Q: The target is a TonB C-terminal domain-containing protein from Cytophagales.

Target sequence: MKTIRLFFLLLCFCFSHQAFAQHVFPDVVDNCYLDQFVYETDEILAKLDNEKIIEVVTASWDEKTKKNAEGILGFQVLVDNRGTSCLMSIRNETNIKTKKMNLISSINDNLKWPRMQQKVSVIVVMEFKDGEITMKRMGTKDMKTLIEVGSEGN

Starting minibinder: QPPEELTLRYPGVTLRYEGGKATLQATEPMDKRPMVDLFLLFEEVVENPDDEELREKLRKRIEEILASQ

The predicted pose of the binder on its target:
């Protein structure tokens, strides 16, 4: 009886240490220090214009690649209190191979944000269609709700 | 042709498009990864509201996610 009780307690500890995944996209990039951070909720916390984010993320792509790009690119960026980016995860549903996007270098080295009061996870979805690039951010208030952040996604 | 509004109510998940914004609301806590997957699939449905295959794909994905939790 005592050994069975201890076994169940150990199983419970294992399950309770399995928190919800911090990475929102399937292709995990193991290059960030993941300590305490928040998600954006119903307002933008890491303030930067969509056009600037698009410019930086696609800066290394040649014009043929940008013009022919089609599909959806999701990526998650950890923004630290100094405004430095670290790419956390990717979902590439485009016609461009992930290696050709040069995302880690472009985001980690070149995507700078205003100073933050805390680390923020920014969730970005870019759509590539007919030579145009648009993006939106996703936010969450709790573990039950997902919303589009801000009205700039118009 | 996105509609002006669209609400899809499934057991455990409600998806709402209104005023150019999409919202996902679950009745129980859900991991961010599956929430994002549903959100993106819902946006495809909004862009193609008459596509019954997309709606069925969305419904099946919701069932998979809720069953895995």

All structures and binding outcomes here are predictions, with no measurements behind them.

For the first trial, is the binder mutation Phe39Met a predicted gain, loss or neutral change?

A: A predicted gain, and it becomes the reference. In the binder's first helix, Phe39 packs against target Met138, Leu146, Ile147 and Glu148. Methionine keeps these contacts except Glu148, which binder Ala22 picks up, while binder Met35 loses target Met143. A flexible chain may fit this largely hydrophobic patch better than a rigid ring.

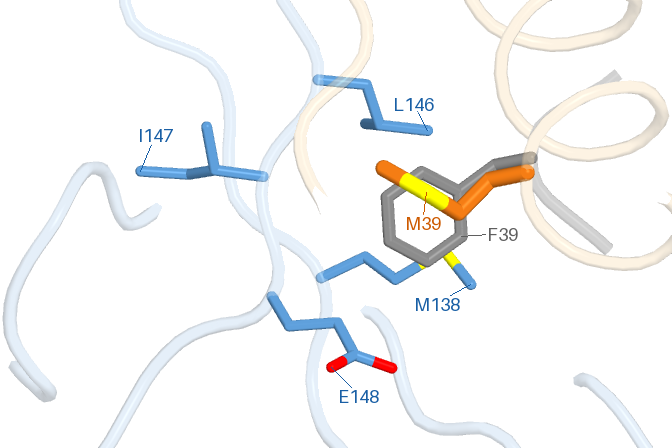
Phe39Met, with the old side chain gray, the new one orange, and target Met138, Leu146, Ile147 and Glu148 blue. Throughout, dashed lines are the polar contacts of just the one model drawn; the text counts only contacts that most of the models share.

Q: Would Leu24Lys be worth keeping?

A: No, predicted binding declines sharply. Leu24, in the binder's third strand, forms a backbone hydrogen bond with target Leu146, whereas the lysine variant has no reliable pose. Lysine has the same backbone atoms, so leucine's side chain may help hold the strand in place.

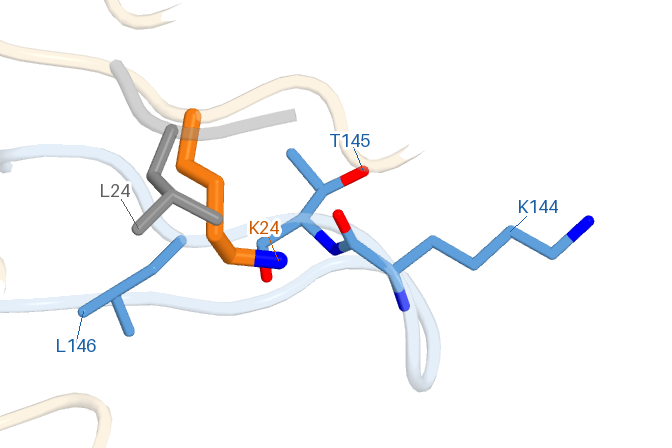
Leu24Lys, overlaid on the earlier pose, with target Lys144, Thr145 and Leu146.

Q: Would ordering Val36Asp be expected to give me a better binder?

A: No, a much worse one is predicted. Val36, in the first helix, rests against target Phe25, Met138 and Leu146. With aspartate, the model cannot place the binder confidently, probably because burying a charge among these nonpolar side chains is costly.

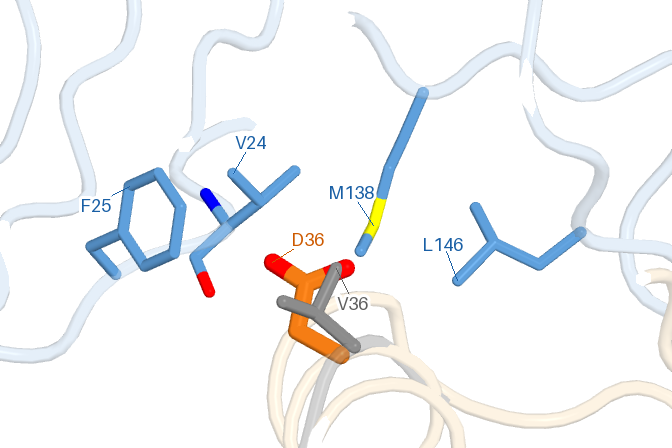
Val36Asp, overlaid on the earlier pose, with target Val24, Phe25, Met138 and Leu146.

Q: Claim: Ala26Ile is predicted to bind better than the reference. Agree or disagree?

A: Disagree; it is predicted to bind far worse. Ala26, in the third strand, lies against target Lys144 and hydrogen-bonds to it backbone to backbone. Isoleucine leaves the pose uncertain, suggesting little room for a bulky branched group.

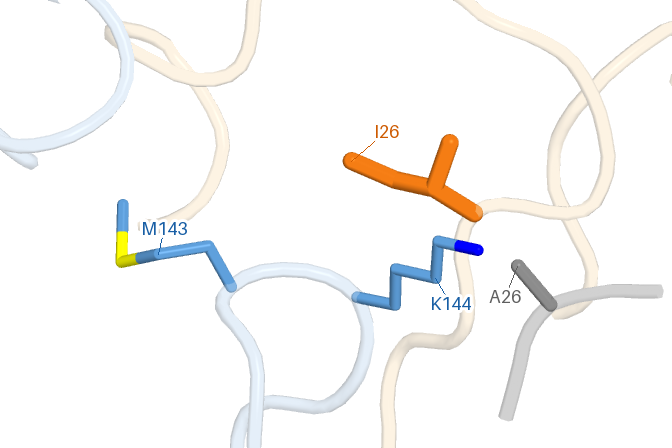
Ala26Ile beside target Met143 and Lys144.

Q: How does Met30Leu compare with the reference?

A: It is predicted to bind more weakly. Met30, in the loop before the first helix, shares a backbone hydrogen bond with target Met143. The leucine variant gives no dependable pose, and a backbone contact does not explain why such a similar side chain falls short.

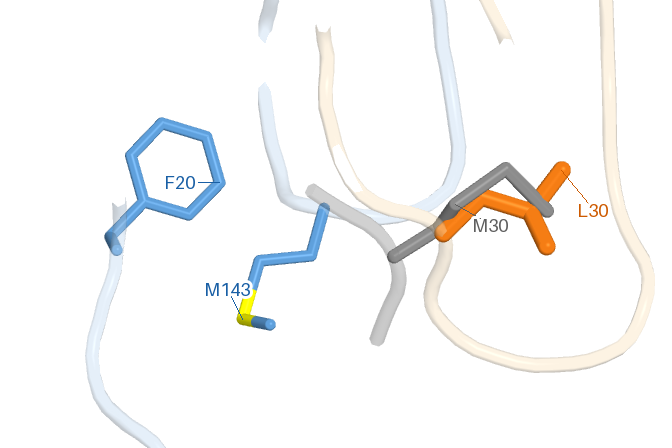
Met30Leu with target Phe20 and Met143.

Q: Label Ala26Val as a gain, loss or neutral change.

A: A predicted loss, though milder than with isoleucine. Valine preserves both the hydrogen bond and the packing with target Lys144. Binder Leu24 gains packing against target Leu146, while binder Ala22 loses target Glu148. The penalty grows from valine to isoleucine, consistent with a tight space on this strand.

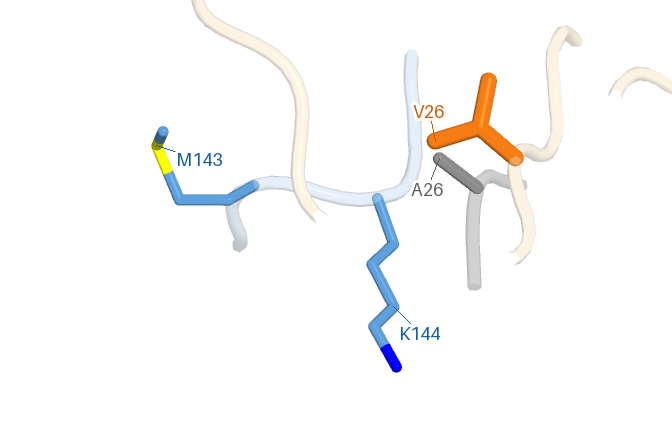
Ala26Val beside target Met143 and Lys144.

Q: If Asp37Asn were adopted, would it be worth keeping?

A: No, predicted binding drops steeply. Asp37, in the first helix, forms a salt bridge with target Arg91, and with asparagine no pose is trustworthy. The two side chains are nearly the same shape, which points to the negative charge as what matters.

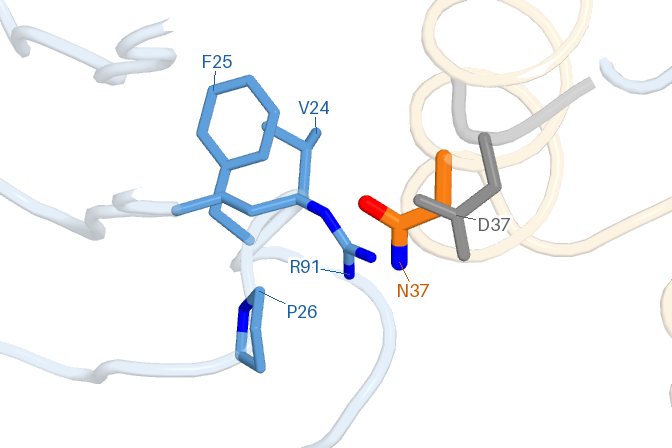
Asp37Asn with target Val24, Phe25, Pro26 and Arg91.

Q: Should I expect a better binder from Glu43Asp?

A: Yes, a far better one by prediction, and it joins Phe39Met in the reference. Both acids at this first-helix position form a salt bridge with target Lys136 and sit near the like-charged target Glu148. The shorter chain might balance attraction and repulsion better, but the unchanged contacts do not account for so large a gain.

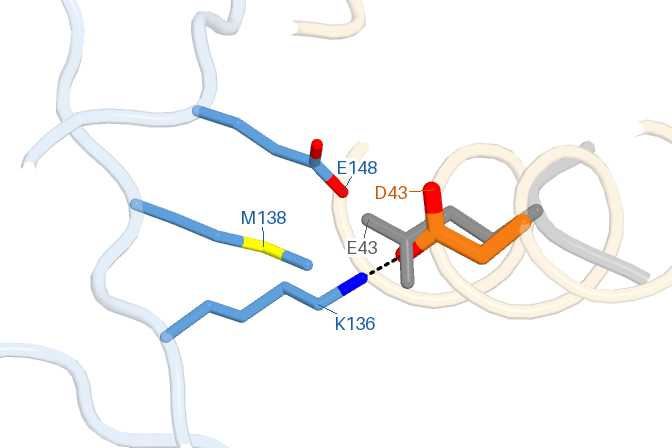
Glu43Asp with target Lys136, Met138 and Glu148.

Q: Claim: Leu54Lys improves predicted binding. Agree or disagree?

A: Disagree; predicted binding is worse. Position 54 lies in the binder's second helix, and neither residue makes lasting contact with the target. Any effect is presumably indirect, perhaps through the packing of the binder's own fold.

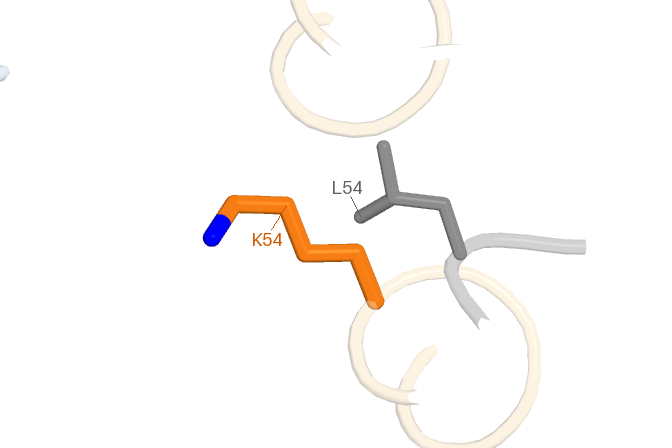
Leu54Lys, with no target residue close enough to draw.

Q: Describe how Pro29Ala binds relative to the reference.

A: It is predicted to bind about as well, so the reference stands. Pro29, in the loop, packs against target Met143 and Lys144. Alanine only grazes them, while binder Val36 gains contact with target Val24. The proline ring seems dispensable, or else the new contact compensates.

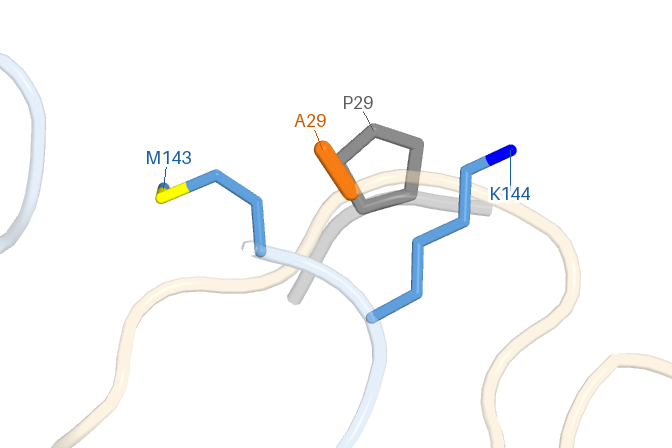
Pro29Ala with target Met143 and Lys144.

Q: Is Glu28Leu a gain, a loss or neutral?

A: A large predicted loss. Glu28, in the same loop, just brushes target Met143 and Lys144, and leucine brushes only Lys144. Farther away, binder Val36 and Leu40 both lose their packing against target Met138. The mutation may shift how the helix sits, since the local contacts explain little.

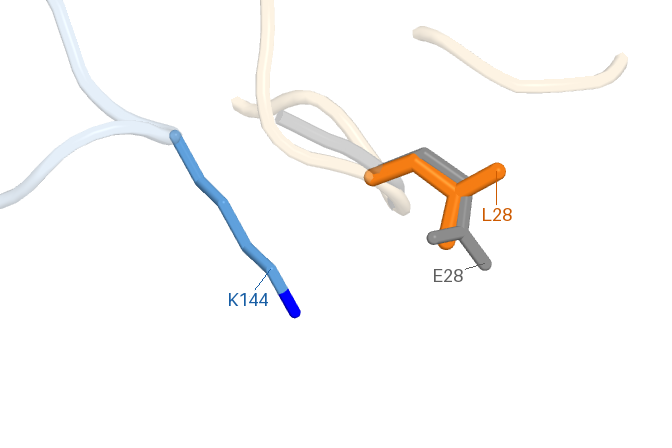
Glu28Leu beside target Lys144, with the old binder overlaid on the new pose.

Q: Is Met30Glu worth adopting?

A: No, predicted binding falls a long way. In place of the loop's backbone hydrogen bond to target Met143, there is no convincing pose. With leucine also unfavorable, hydrophobicity alone seems insufficient here. Methionine's shape may support the loop, and a charge may disturb it further.

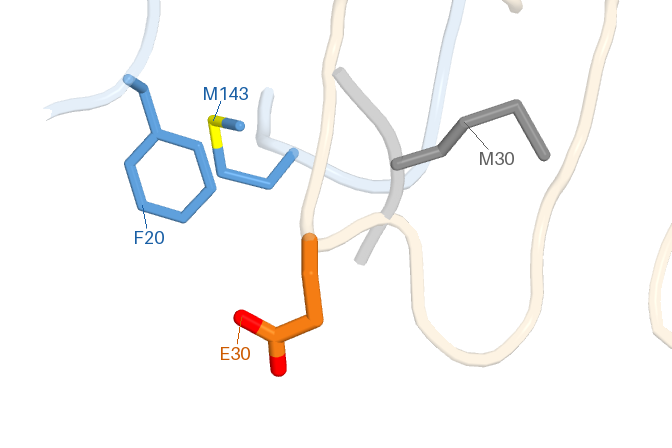
Met30Glu, overlaid on the earlier pose, with target Phe20 and Met143.

Q: Would ordering Met39Asn be likely to get me a better binder?

A: No, the prediction is a much worse binder. In the current reference, Met39 reaches from the first helix to target Met138, Leu146, Ile147 and Glu148. Asparagine yields no secure pose, and is probably too short and polar for a patch that accommodates methionine or phenylalanine.

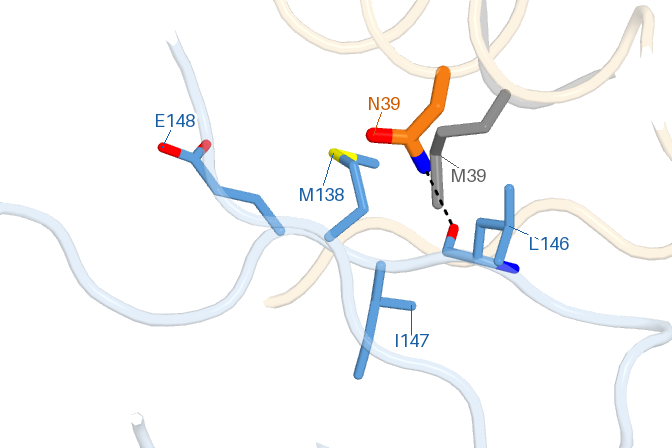
Met39Asn with target Met138, Leu146, Ile147 and Glu148.

Q: Claim: Asp37Trp beats the reference in predicted binding. Agree or disagree?

A: Disagree; predicted binding is far worse. Tryptophan trades the salt bridge to target Arg91 for packing against target Phe25, Ile72, Gly74, Arg91 and Glu93. Binder Leu40 gains target Ile72 but loses Met138, and binder Lys32 loses target Tyr39. As with asparagine, the missing charge is the likely cost, and broader contact does not repay it.

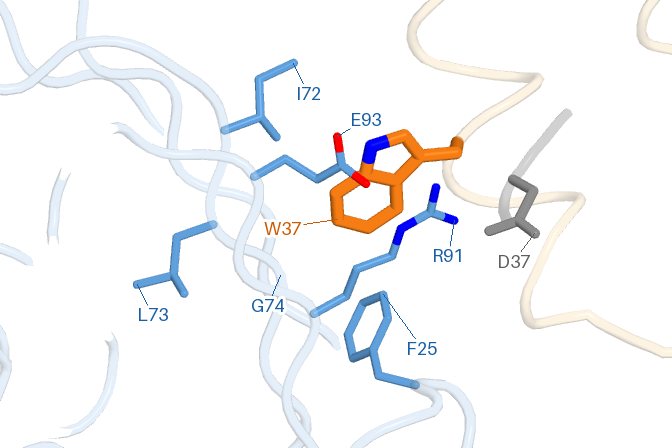
Asp37Trp with target Phe25, Ile72, Leu73, Gly74, Arg91 and Glu93.

Q: How does Met35Glu measure up to the reference?

A: It is predicted to bind much more weakly. Met35, in the first helix, lies along target Lys144, Thr145 and Leu146, while the glutamate variant has no well-defined pose. Despite the nearby lysine, this spot appears to need a nonpolar chain covering the target's strand.

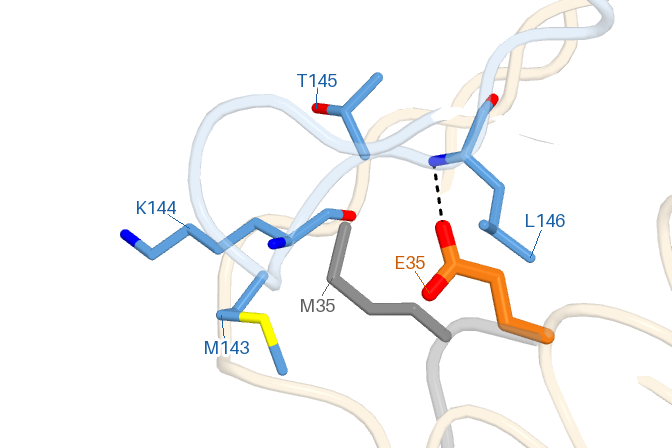
Met35Glu with target Met143, Lys144, Thr145 and Leu146.

Q: Gain, loss or neutral for Arg33Asp?

A: A large predicted gain, carried into the reference. Arg33, in the first helix, hydrogen-bonds to the backbone of target His23 and packs against Val24. Aspartate instead packs against target Arg91 and forms a salt bridge with it, as binder Asp37 does. Replacing a positive charge with a negative one near that arginine plausibly drives the gain.

Elsewhere, binder Lys32 gains hydrogen bonds to target Thr140 and the Asp142 backbone, and binder Leu40 meets target Ile72. Binder Gln25 loses its hydrogen bond to target Thr145, while binder Lys32 and Val36 lose target Tyr39 and Met138, respectively.

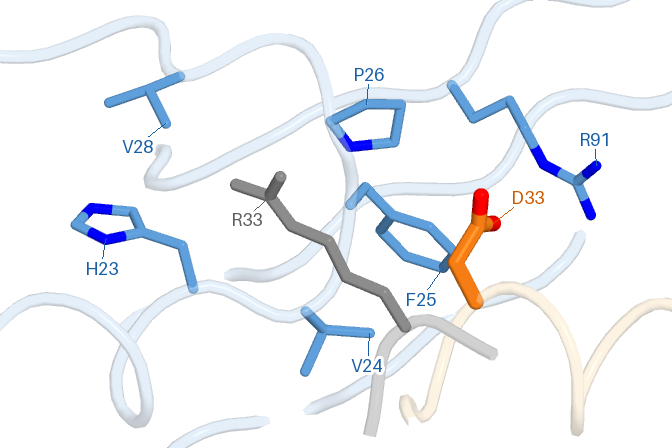
Arg33Asp with target His23, Val24, Phe25, Pro26, Val28 and Arg91.

Q: Would Leu24Ser be worth keeping?

A: No, predicted binding declines heavily. Leucine supports a pose with the strand's backbone hydrogen bond to target Leu146, but serine leaves the placement unresolved. A small polar residue and a long charged one both fare badly, suggesting that this strand needs leucine's hydrophobic bulk.

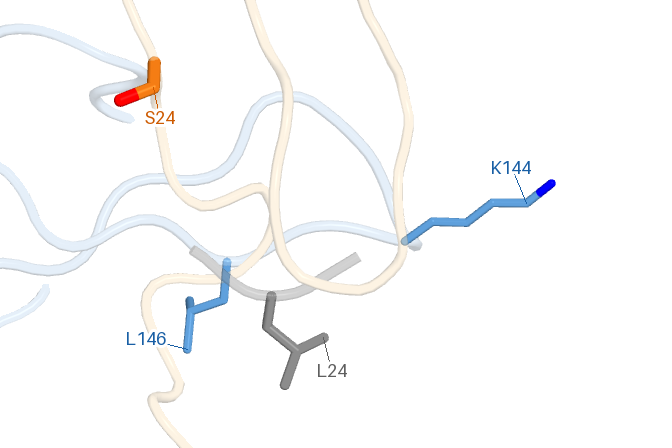
Leu24Ser, overlaid on the earlier pose, with target Lys144 and Leu146.

Q: Which design comes out best overall?

A: The one combining Arg33Asp, Phe39Met and Glu43Asp. It is predicted to bind far better than the starting design, with a confidently modelled interface.

Final sequence: QPPEELTLRYPGVTLRYEGGKATLQATEPMDKDPMVDLMLLFDEVVENPDDEELREKLRKRIEEILASQ

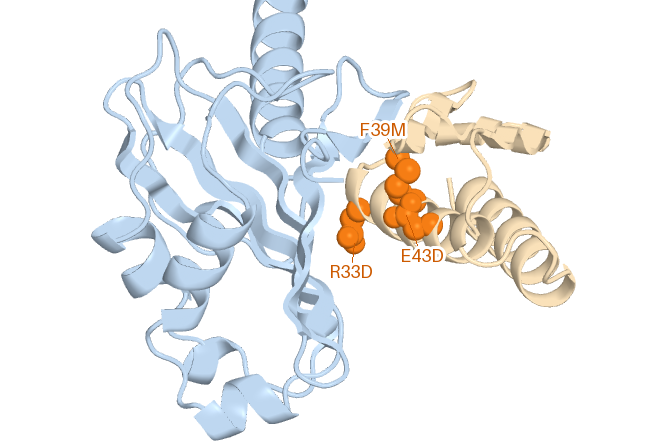
The final complex, with the target pale blue, the binder pale orange, and side chains that differ from the start as orange spheres.

Q: What does this target want from a binder?

A: The predictions favor a strand paired with the target's backbone, with binder Ala22, Leu24 and Ala26 bonding to target Glu148, Leu146 and Lys144. They prefer leucine at 24, a small residue at 26 and methionine at 30, where the loop bonds to target Met143. Position 29 tolerates alanine.

On the first helix, they favor nonpolar Met35, Val36 and Met39 against the target surface around Leu146, including Phe25 and Met138. Binder Lys32 and Leu40 also contribute contacts, though neither is varied. Around that patch, the preference is for aspartates, with binder positions 33 and 37 facing target Arg91 and position 43 facing target Lys136.

The predictions argue against polar or charged replacements at binder positions 24, 35, 36 and 39, branched bulk at 26, and giving up the charge at 37, even for more packing. They also favor retaining binder Glu28 and Leu54, although these make little or no contact with the target.